Client: The target is a halobacterial output domain-containing protein from Natrinema: MNTDADQITIDATSSPSESIVMEIAKRDNTSPFEMQPLYEVIDPEALDTLFKRGMKGDVMFEYAGYEVTVTGSTSNEILLSGADGE

The starting design is a 67-residue minibinder: SDRLIERAVRLAELFGIRTLERFLERMAAADDELDEELRELYREILEFFRRNPDRVRRAYEEIRRRR

Backbone model:
Amino acid sequence: MNTDADQITIDATSSPSESIVMEIAKRDNTSPFEMQPLYEVIDPEALDTLFKRGMKGDVMFEYAGYEVTVTGSTSNEILLSGADGE
Amino acid sequence: SDRLIERAVRLAELFGIRTLERFLERMAAADDELDEELRELYREILEFFRRNPDRVRRAYEEIRRRR
């Protein structure tokens, strides 16, 4: 059931990499141990560091069939859009 | 066992080695979000990581080197 073309704002007080993985795992009804390693797409520690330092601009990438946007603002916004899943 | 190292490295590949302990603490405490078997696995991995951080870090760095 892929009805999640909306933007979902995730509270990433701990880390955006954690929030992204866990939200997708929840949506796909799977576990982190069965998911594509995030590091194959983006360095999760680098992503977390950029996010915490409040970079200007966004980081966008495709992961696990989702379009992910990490906002560099202090608002801790992470946007997930449903993938063009097949 | 070697199974715990593999599991810890898998999670580090997802979340980064620097946040791994915090993630494991959250998952071990999340009673109503996970089944008991998975929560206990997270707890075992947490204890292993706390006792063997250098082994986990070394294994993680080995995997990253191949990227």

Where do they meet?

Consultant: On a target surface spanning helical S17, E18, V21 and M22, the stretch from S31 to V41, and the acidic E45 nearby. All structures and effects here are computed, with no binding measurements behind them.

Client: What does L14H do? Binder L14, in helix 1, packs against target V21, P32 and P37.

Consultant: The mutant is predicted to bind far better and becomes the incumbent. H14 keeps that packing, adds target M35, and hydrogen-bonds to the target backbone at P32 and L38. Histidine probably suits this spot because its ring both fills space and pairs with backbone groups, which leucine's side chain cannot do. Elsewhere, binder R64 gains a hydrogen bond to target Y39, while binder R18 loosens from target E45.

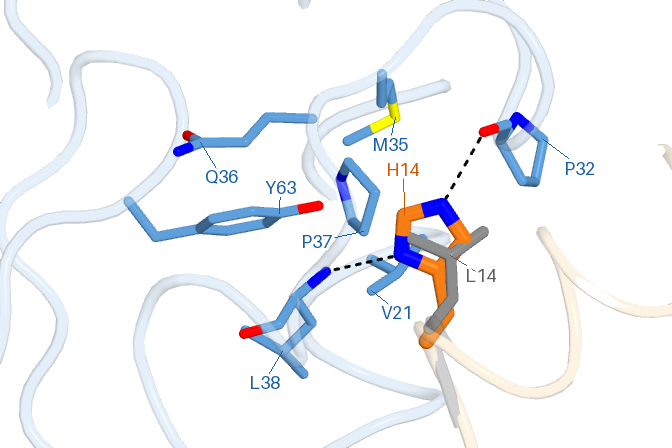
L14H near target V21, P32, M35, P37 and L38, with the old side chain gray, the new one orange and target residues blue. The close-ups each come from a single predicted structure, whose polar contacts are dashed; only those that persist from model to model count as bonds in the text.

Client: And E13M, H14Y and R26N? Binder E13 packs on target P37 and bonds backbone to backbone with Y39, H14 makes those new bonds, and R26 in helix 2 salt-bridges target E18.

Consultant: The predicted effect is strongly negative, with no reliable pose. Tyrosine may be too long for the histidine's niche, and asparagine cannot form the salt bridge, but the edits can't be separated.

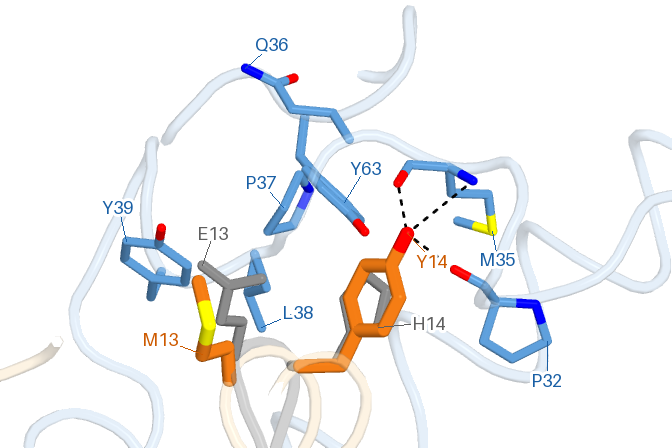
H14Y and E13M beside target P32, P37, L38 and Y39.

Client: What about F15W with L41R? Binder F15, in helix 1, lies against target S17, E18 and V21; L41, in helix 3, against F33.

Consultant: This mutant is predicted to bind worse. W15 additionally reaches target M22 and P32 and hydrogen-bonds to the S17 backbone, while R41 still touches F33. Binder R64 loses its bond to target Y39, but the contacts give no clear explanation.

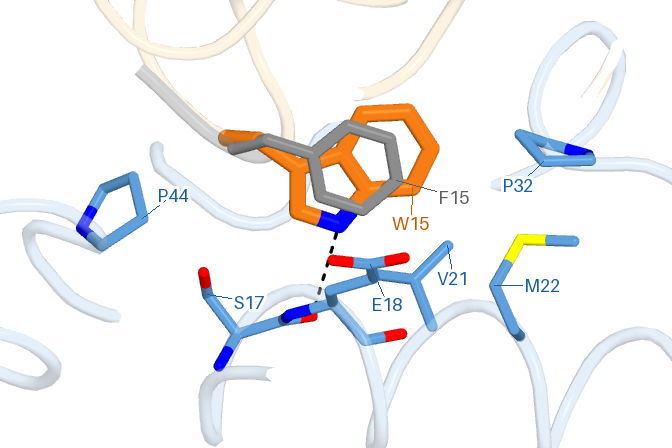
F15W among target S17, E18, V21, M22 and P32.

Client: Take R7V, R26F and Y42M. Binder R7 and Y42 pack on target F33 from helices 1 and 3, and R26 pairs with E18.

Consultant: Expect a much weaker binder; no convincing placement emerges. Removing the charge pair while thinning the cover over F33 could account for it.

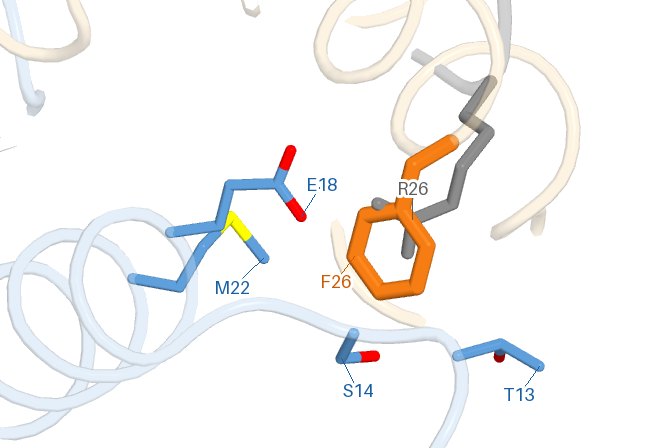
R26F near target T13, S14, E18 and M22.

Client: How do Y60K and R67F fare? Binder Y60, in helix 4, grazes target Y39 and E45, and terminal R67 salt-bridges E40.

Consultant: They are predicted to destabilize the complex. Neither new residue holds a steady target contact, and binder E13 slips off target P37. Losing a positive charge beside E40 may contribute.

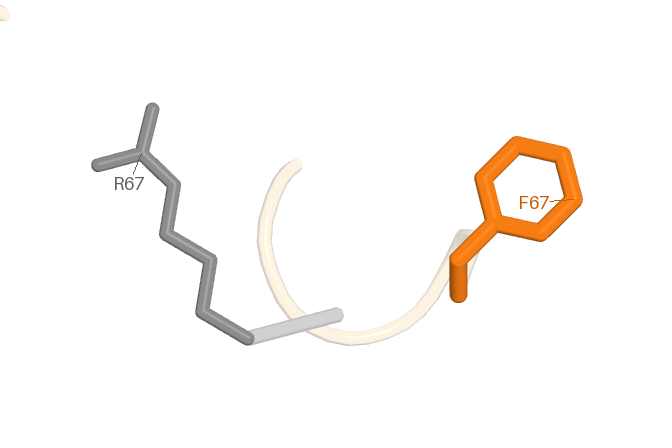
R67F, with the old binder laid onto the new pose and no target residue near enough to draw.

Client: And F15Y with L41F? Binder F15 rests on target S17, E18 and V21, and L41 on F33.

Consultant: The mutant is predicted to bind far worse, and its position is uncertain. An added hydroxyl at 15 or a bulkier ring at 41 might crowd the interface.

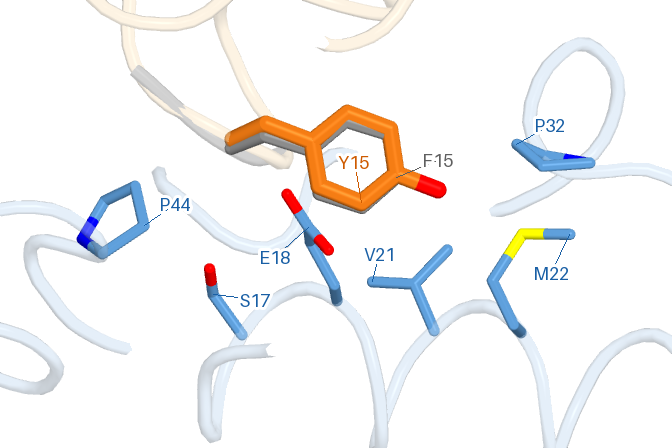
F15Y beside target S17, E18, V21 and M22.

Client: What of R7I, F15D and I17R? Binder R7 covers target F33, F15 covers V21 and its neighbors, and the backbone of I17, in helix 2, bonds to E45.

Consultant: The predicted effect is large and negative, leaving no dependable pose. Aspartate would remove ring packing and put a negative charge near target E18, a plausible cause, though it isn't tested alone.

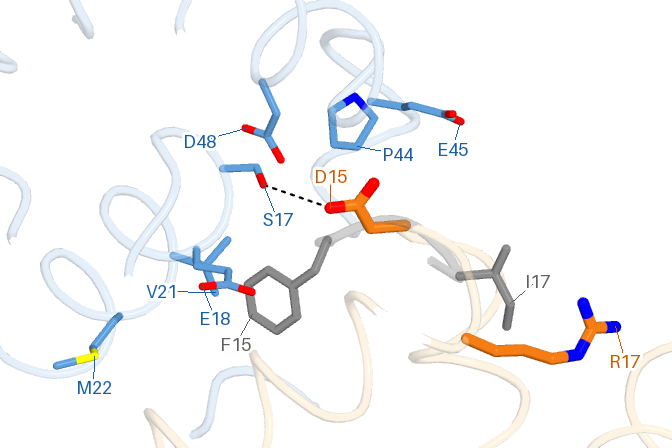
F15D and I17R near target S17, E18, V21 and E45.

Client: Suppose R10F and H14F. Binder R10, in helix 1, bonds to the target backbone at F33 and M35 and packs on P37; H14 bonds to it at P32 and L38.

Consultant: That is expected to be a far weaker binder, with no trustworthy pose. Phenylalanine side chains can make none of those hydrogen bonds, which suggests this stretch needs polar partners as well as packing.

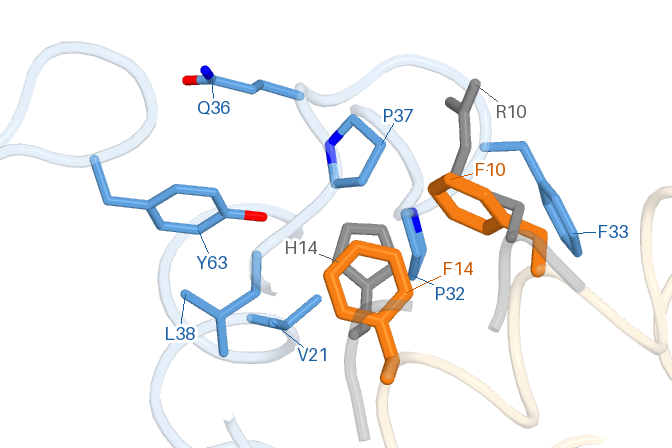
H14F and R10F beside target P32, F33, P37 and L38.

Client: And G16I, R18Y and F23L? Binder G16, in a loop, brushes target P44 and E45. In helix 2, R18 brushes E45 and F23 packs on E18 and M22.

Consultant: They are predicted to destabilize the complex severely, and the binder finds no clear position. Glycine permits turns that branched isoleucine resists, so the binder's own shape may suffer, but any of the edits could matter.

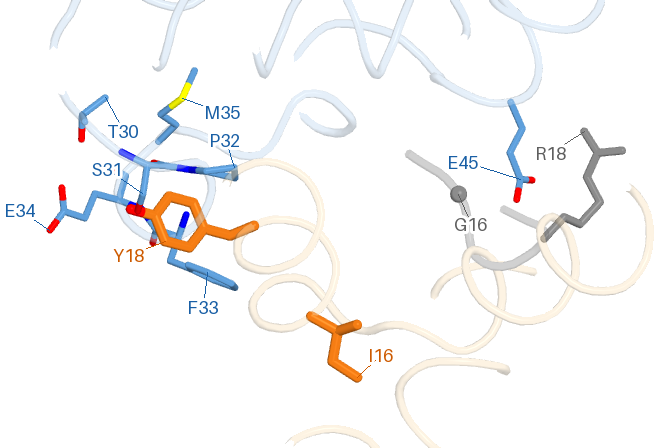
R18Y and G16I laid onto the earlier design's pose, with target residues including P32, F33 and E45.

Client: What about R7H, R10W and M27R? Binder R7 touches target F33, R10 bonds to the F33 and M35 backbone, and M27 in helix 2 packs on M22.

Consultant: This one is predicted to bind worse. Yet H7 still touches F33, W10 adds a bond to the P32 backbone, and R27 keeps M22 while salt-bridging target E18. The contacts don't explain the loss; more of them is no guarantee.

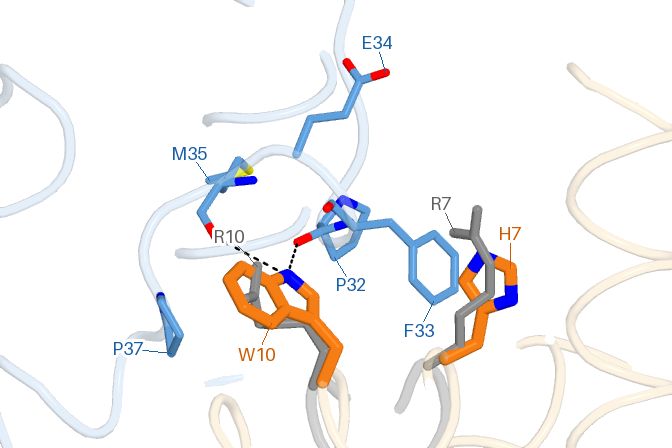
R10W and R7H near target P32, F33, M35 and P37.

Client: Consider E13A, F23H and R64K. Binder E13 meets target P37 and Y39, and F23 meets E18 and M22. R64, in helix 4, packs on and bonds to Y39 and salt-bridges D43 and E45.

Consultant: Predicted binding is about unchanged, so the incumbent stays. A13 keeps the backbone bond to Y39, H23 hydrogen-bonds to E18 and still touches M22, and K64 retains only Y39 packing. R64's salt bridges look dispensable, unless the other edits compensate.

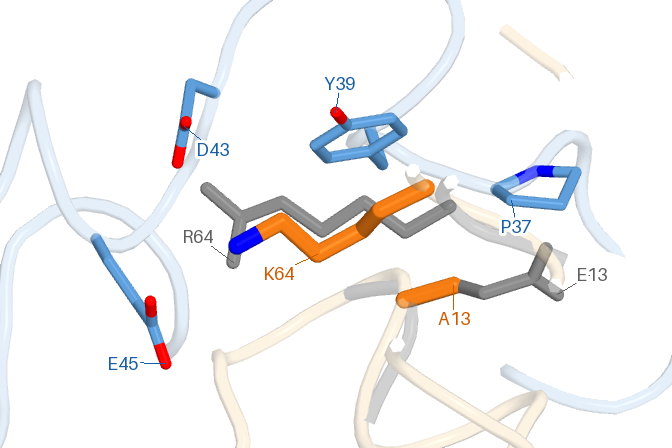
E13A and R64K near target P37, Y39, D43 and E45.

Client: And H14L with E33P? Binder H14 bonds to the target backbone at P32 and L38, while binder E33, in a loop, has no lasting target contact.

Consultant: The predicted effect is sharply negative, without a credible pose. Restoring leucine forfeits the histidine's bonds, consistent with the first mutant, although proline might also disturb the binder's loop.

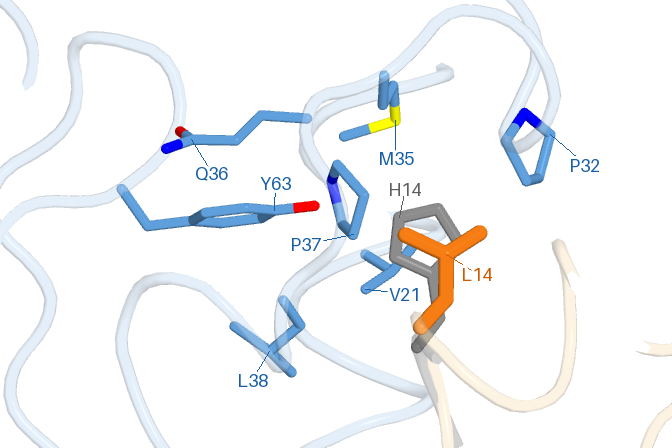
H14L among target V21, P32, M35, P37 and L38.

Client: What happens with L11E and E13D? In helix 1, binder L11 packs on target P32 and F33, and E13 meets P37 and Y39.

Consultant: The mutant is expected to be much weaker as a binder and can't be placed confidently. Glutamate would bring a charge against nonpolar rings, and aspartate is a poor helix former; either may be responsible.

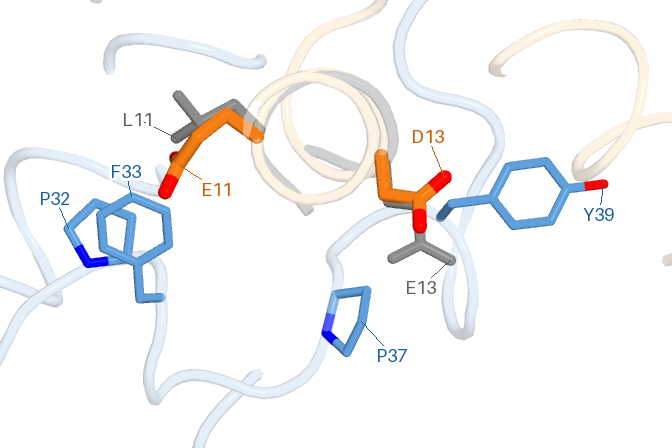
E13D and L11E beside target P32, F33, P37 and Y39.

Client: And L41R alone, where the binder's leucine packs on target F33?

Consultant: The predicted effect is neutral, and the incumbent stands. R41 still packs there, presumably through its hydrocarbon stem. That points to F15W as the likelier liability in their earlier pairing.

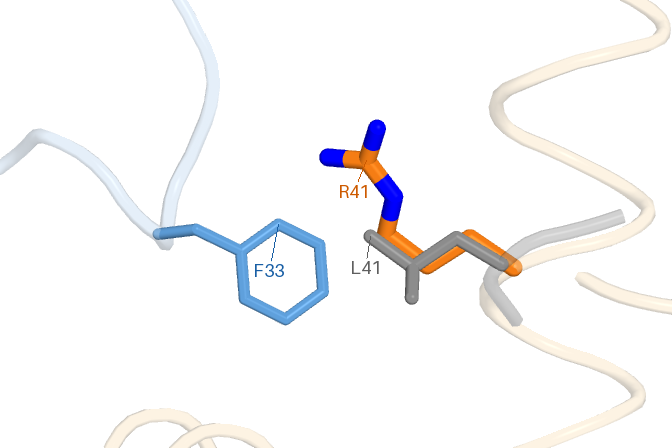
L41R against target F33.

Client: How about R18P and R26K? Binder R18 only skims target E45, and R26 salt-bridges target E18.

Consultant: This mutant is predicted to bind better and becomes the incumbent. P18 packs on E45. K26 keeps the salt bridge and adds hydrogen bonds to target S14 and the T13 backbone. Proline may steady the start of helix 2, and lysine may fit its polar neighbors better, but neither can be credited alone.

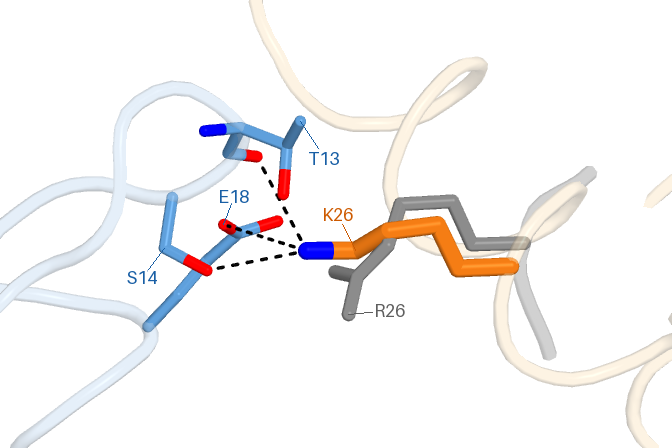
R26K beside target T13, S14 and E18.

Client: What of E13Q, I17L and L38E? Binder E13 meets target P37 and Y39, I17 lightly touches E45, and binder L38, in helix 3, packs on F33.

Consultant: No real change in binding is predicted, so these aren't kept. Q13 preserves both contacts, L17 remains marginal, and E38 lets go of F33, suggesting that particular contact is expendable.

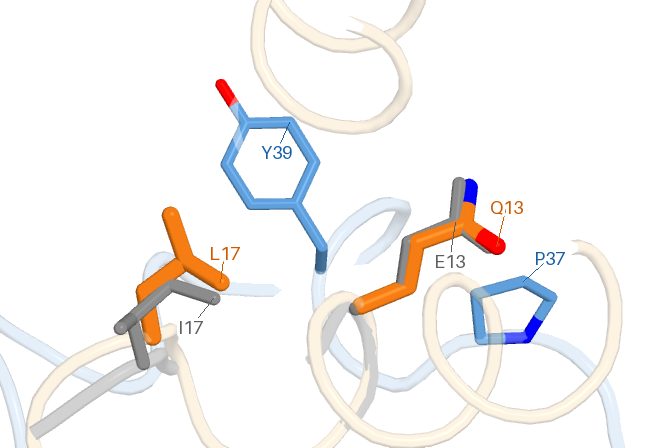
E13Q and I17L, with target P37 and Y39.

Client: And E13A with L38E, again at the contacts with target P37, Y39 and F33?

Consultant: The predicted effect is again neutral, and the incumbent remains. E38 has no steady contact, while A13 keeps both P37 packing and the Y39 bond. That bond uses the backbone, which probably explains why alanine or glutamine can serve.

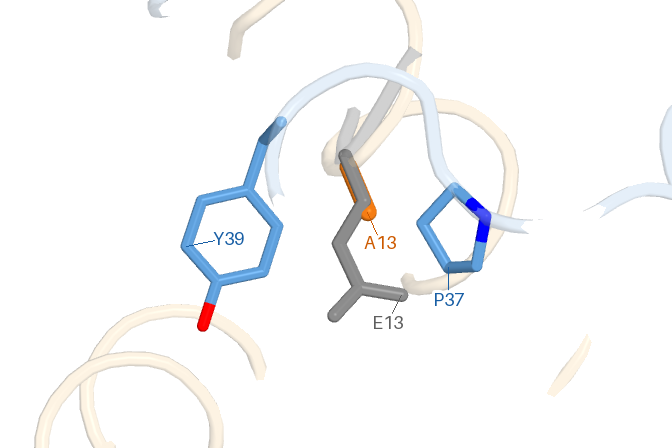
E13A beside target P37 and Y39.

Client: What about L41R, I45V and R64K? Binder L41 and I45, in helix 3, pack on target F33, and R64 engages Y39, D43 and E45.

Consultant: Together they are predicted to stabilize the complex, giving a new incumbent. R41 and V45 still pack on F33, and K64 keeps only Y39 packing, so the contacts don't explain the gain. L41R and R64K appeared in neutral mutants, which hints at I45V without isolating it.

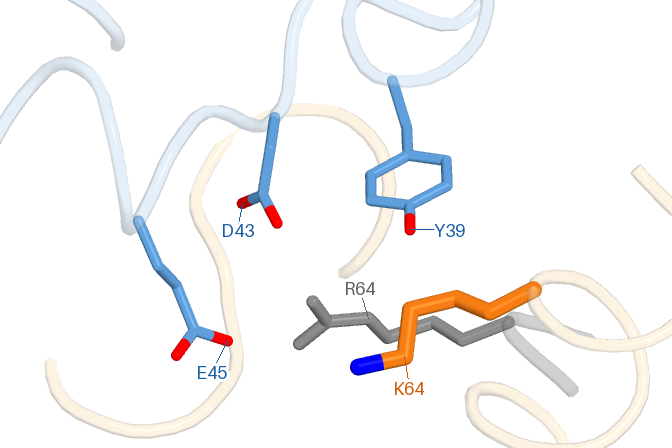
R64K near target Y39, D43 and E45.

Client: Which design is best overall?

Consultant: That incumbent, carrying L14H, R18P, R26K, L41R, I45V and R64K. It is predicted to bind far better than the start, with a confidently modelled interface: SDRLIERAVRLAEHFGIPTLERFLEKMAAADDELDEELRERYREVLEFFRRNPDRVRRAYEEIKRRR

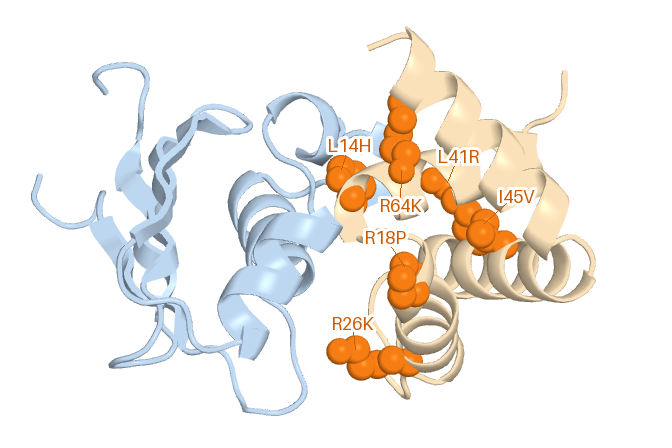
The final complex, target pale blue and binder pale orange, with side chains that differ from the start as orange spheres.

Client: So what does this target want from a binder?

Consultant: The predictions favor, most clearly, histidine at binder position 14, packing among target V21, P32, M35 and P37 while bonding to the backbone and, in the final model, Y63. They also favor R10 bonding to the same backbone stretch, F15 over target V21, and a positive side chain at 26 facing target E18. Target F33 is cradled by binder R7, L11, R41, Y42 and V45, where hydrocarbon surface seems to count, even from arginine. Target Y39 takes a backbone bond from binder 13, which tolerates glutamate, glutamine or alanine, and packing from K64 and R67. Binder P18 sits against target E45.

The predictions argue against leucine, phenylalanine or tyrosine at 14, replacing F15, an acid at 11, and dropping the positive charge at 26 or 67. Most of those warnings come from combined edits, so they are less certain than the case for H14.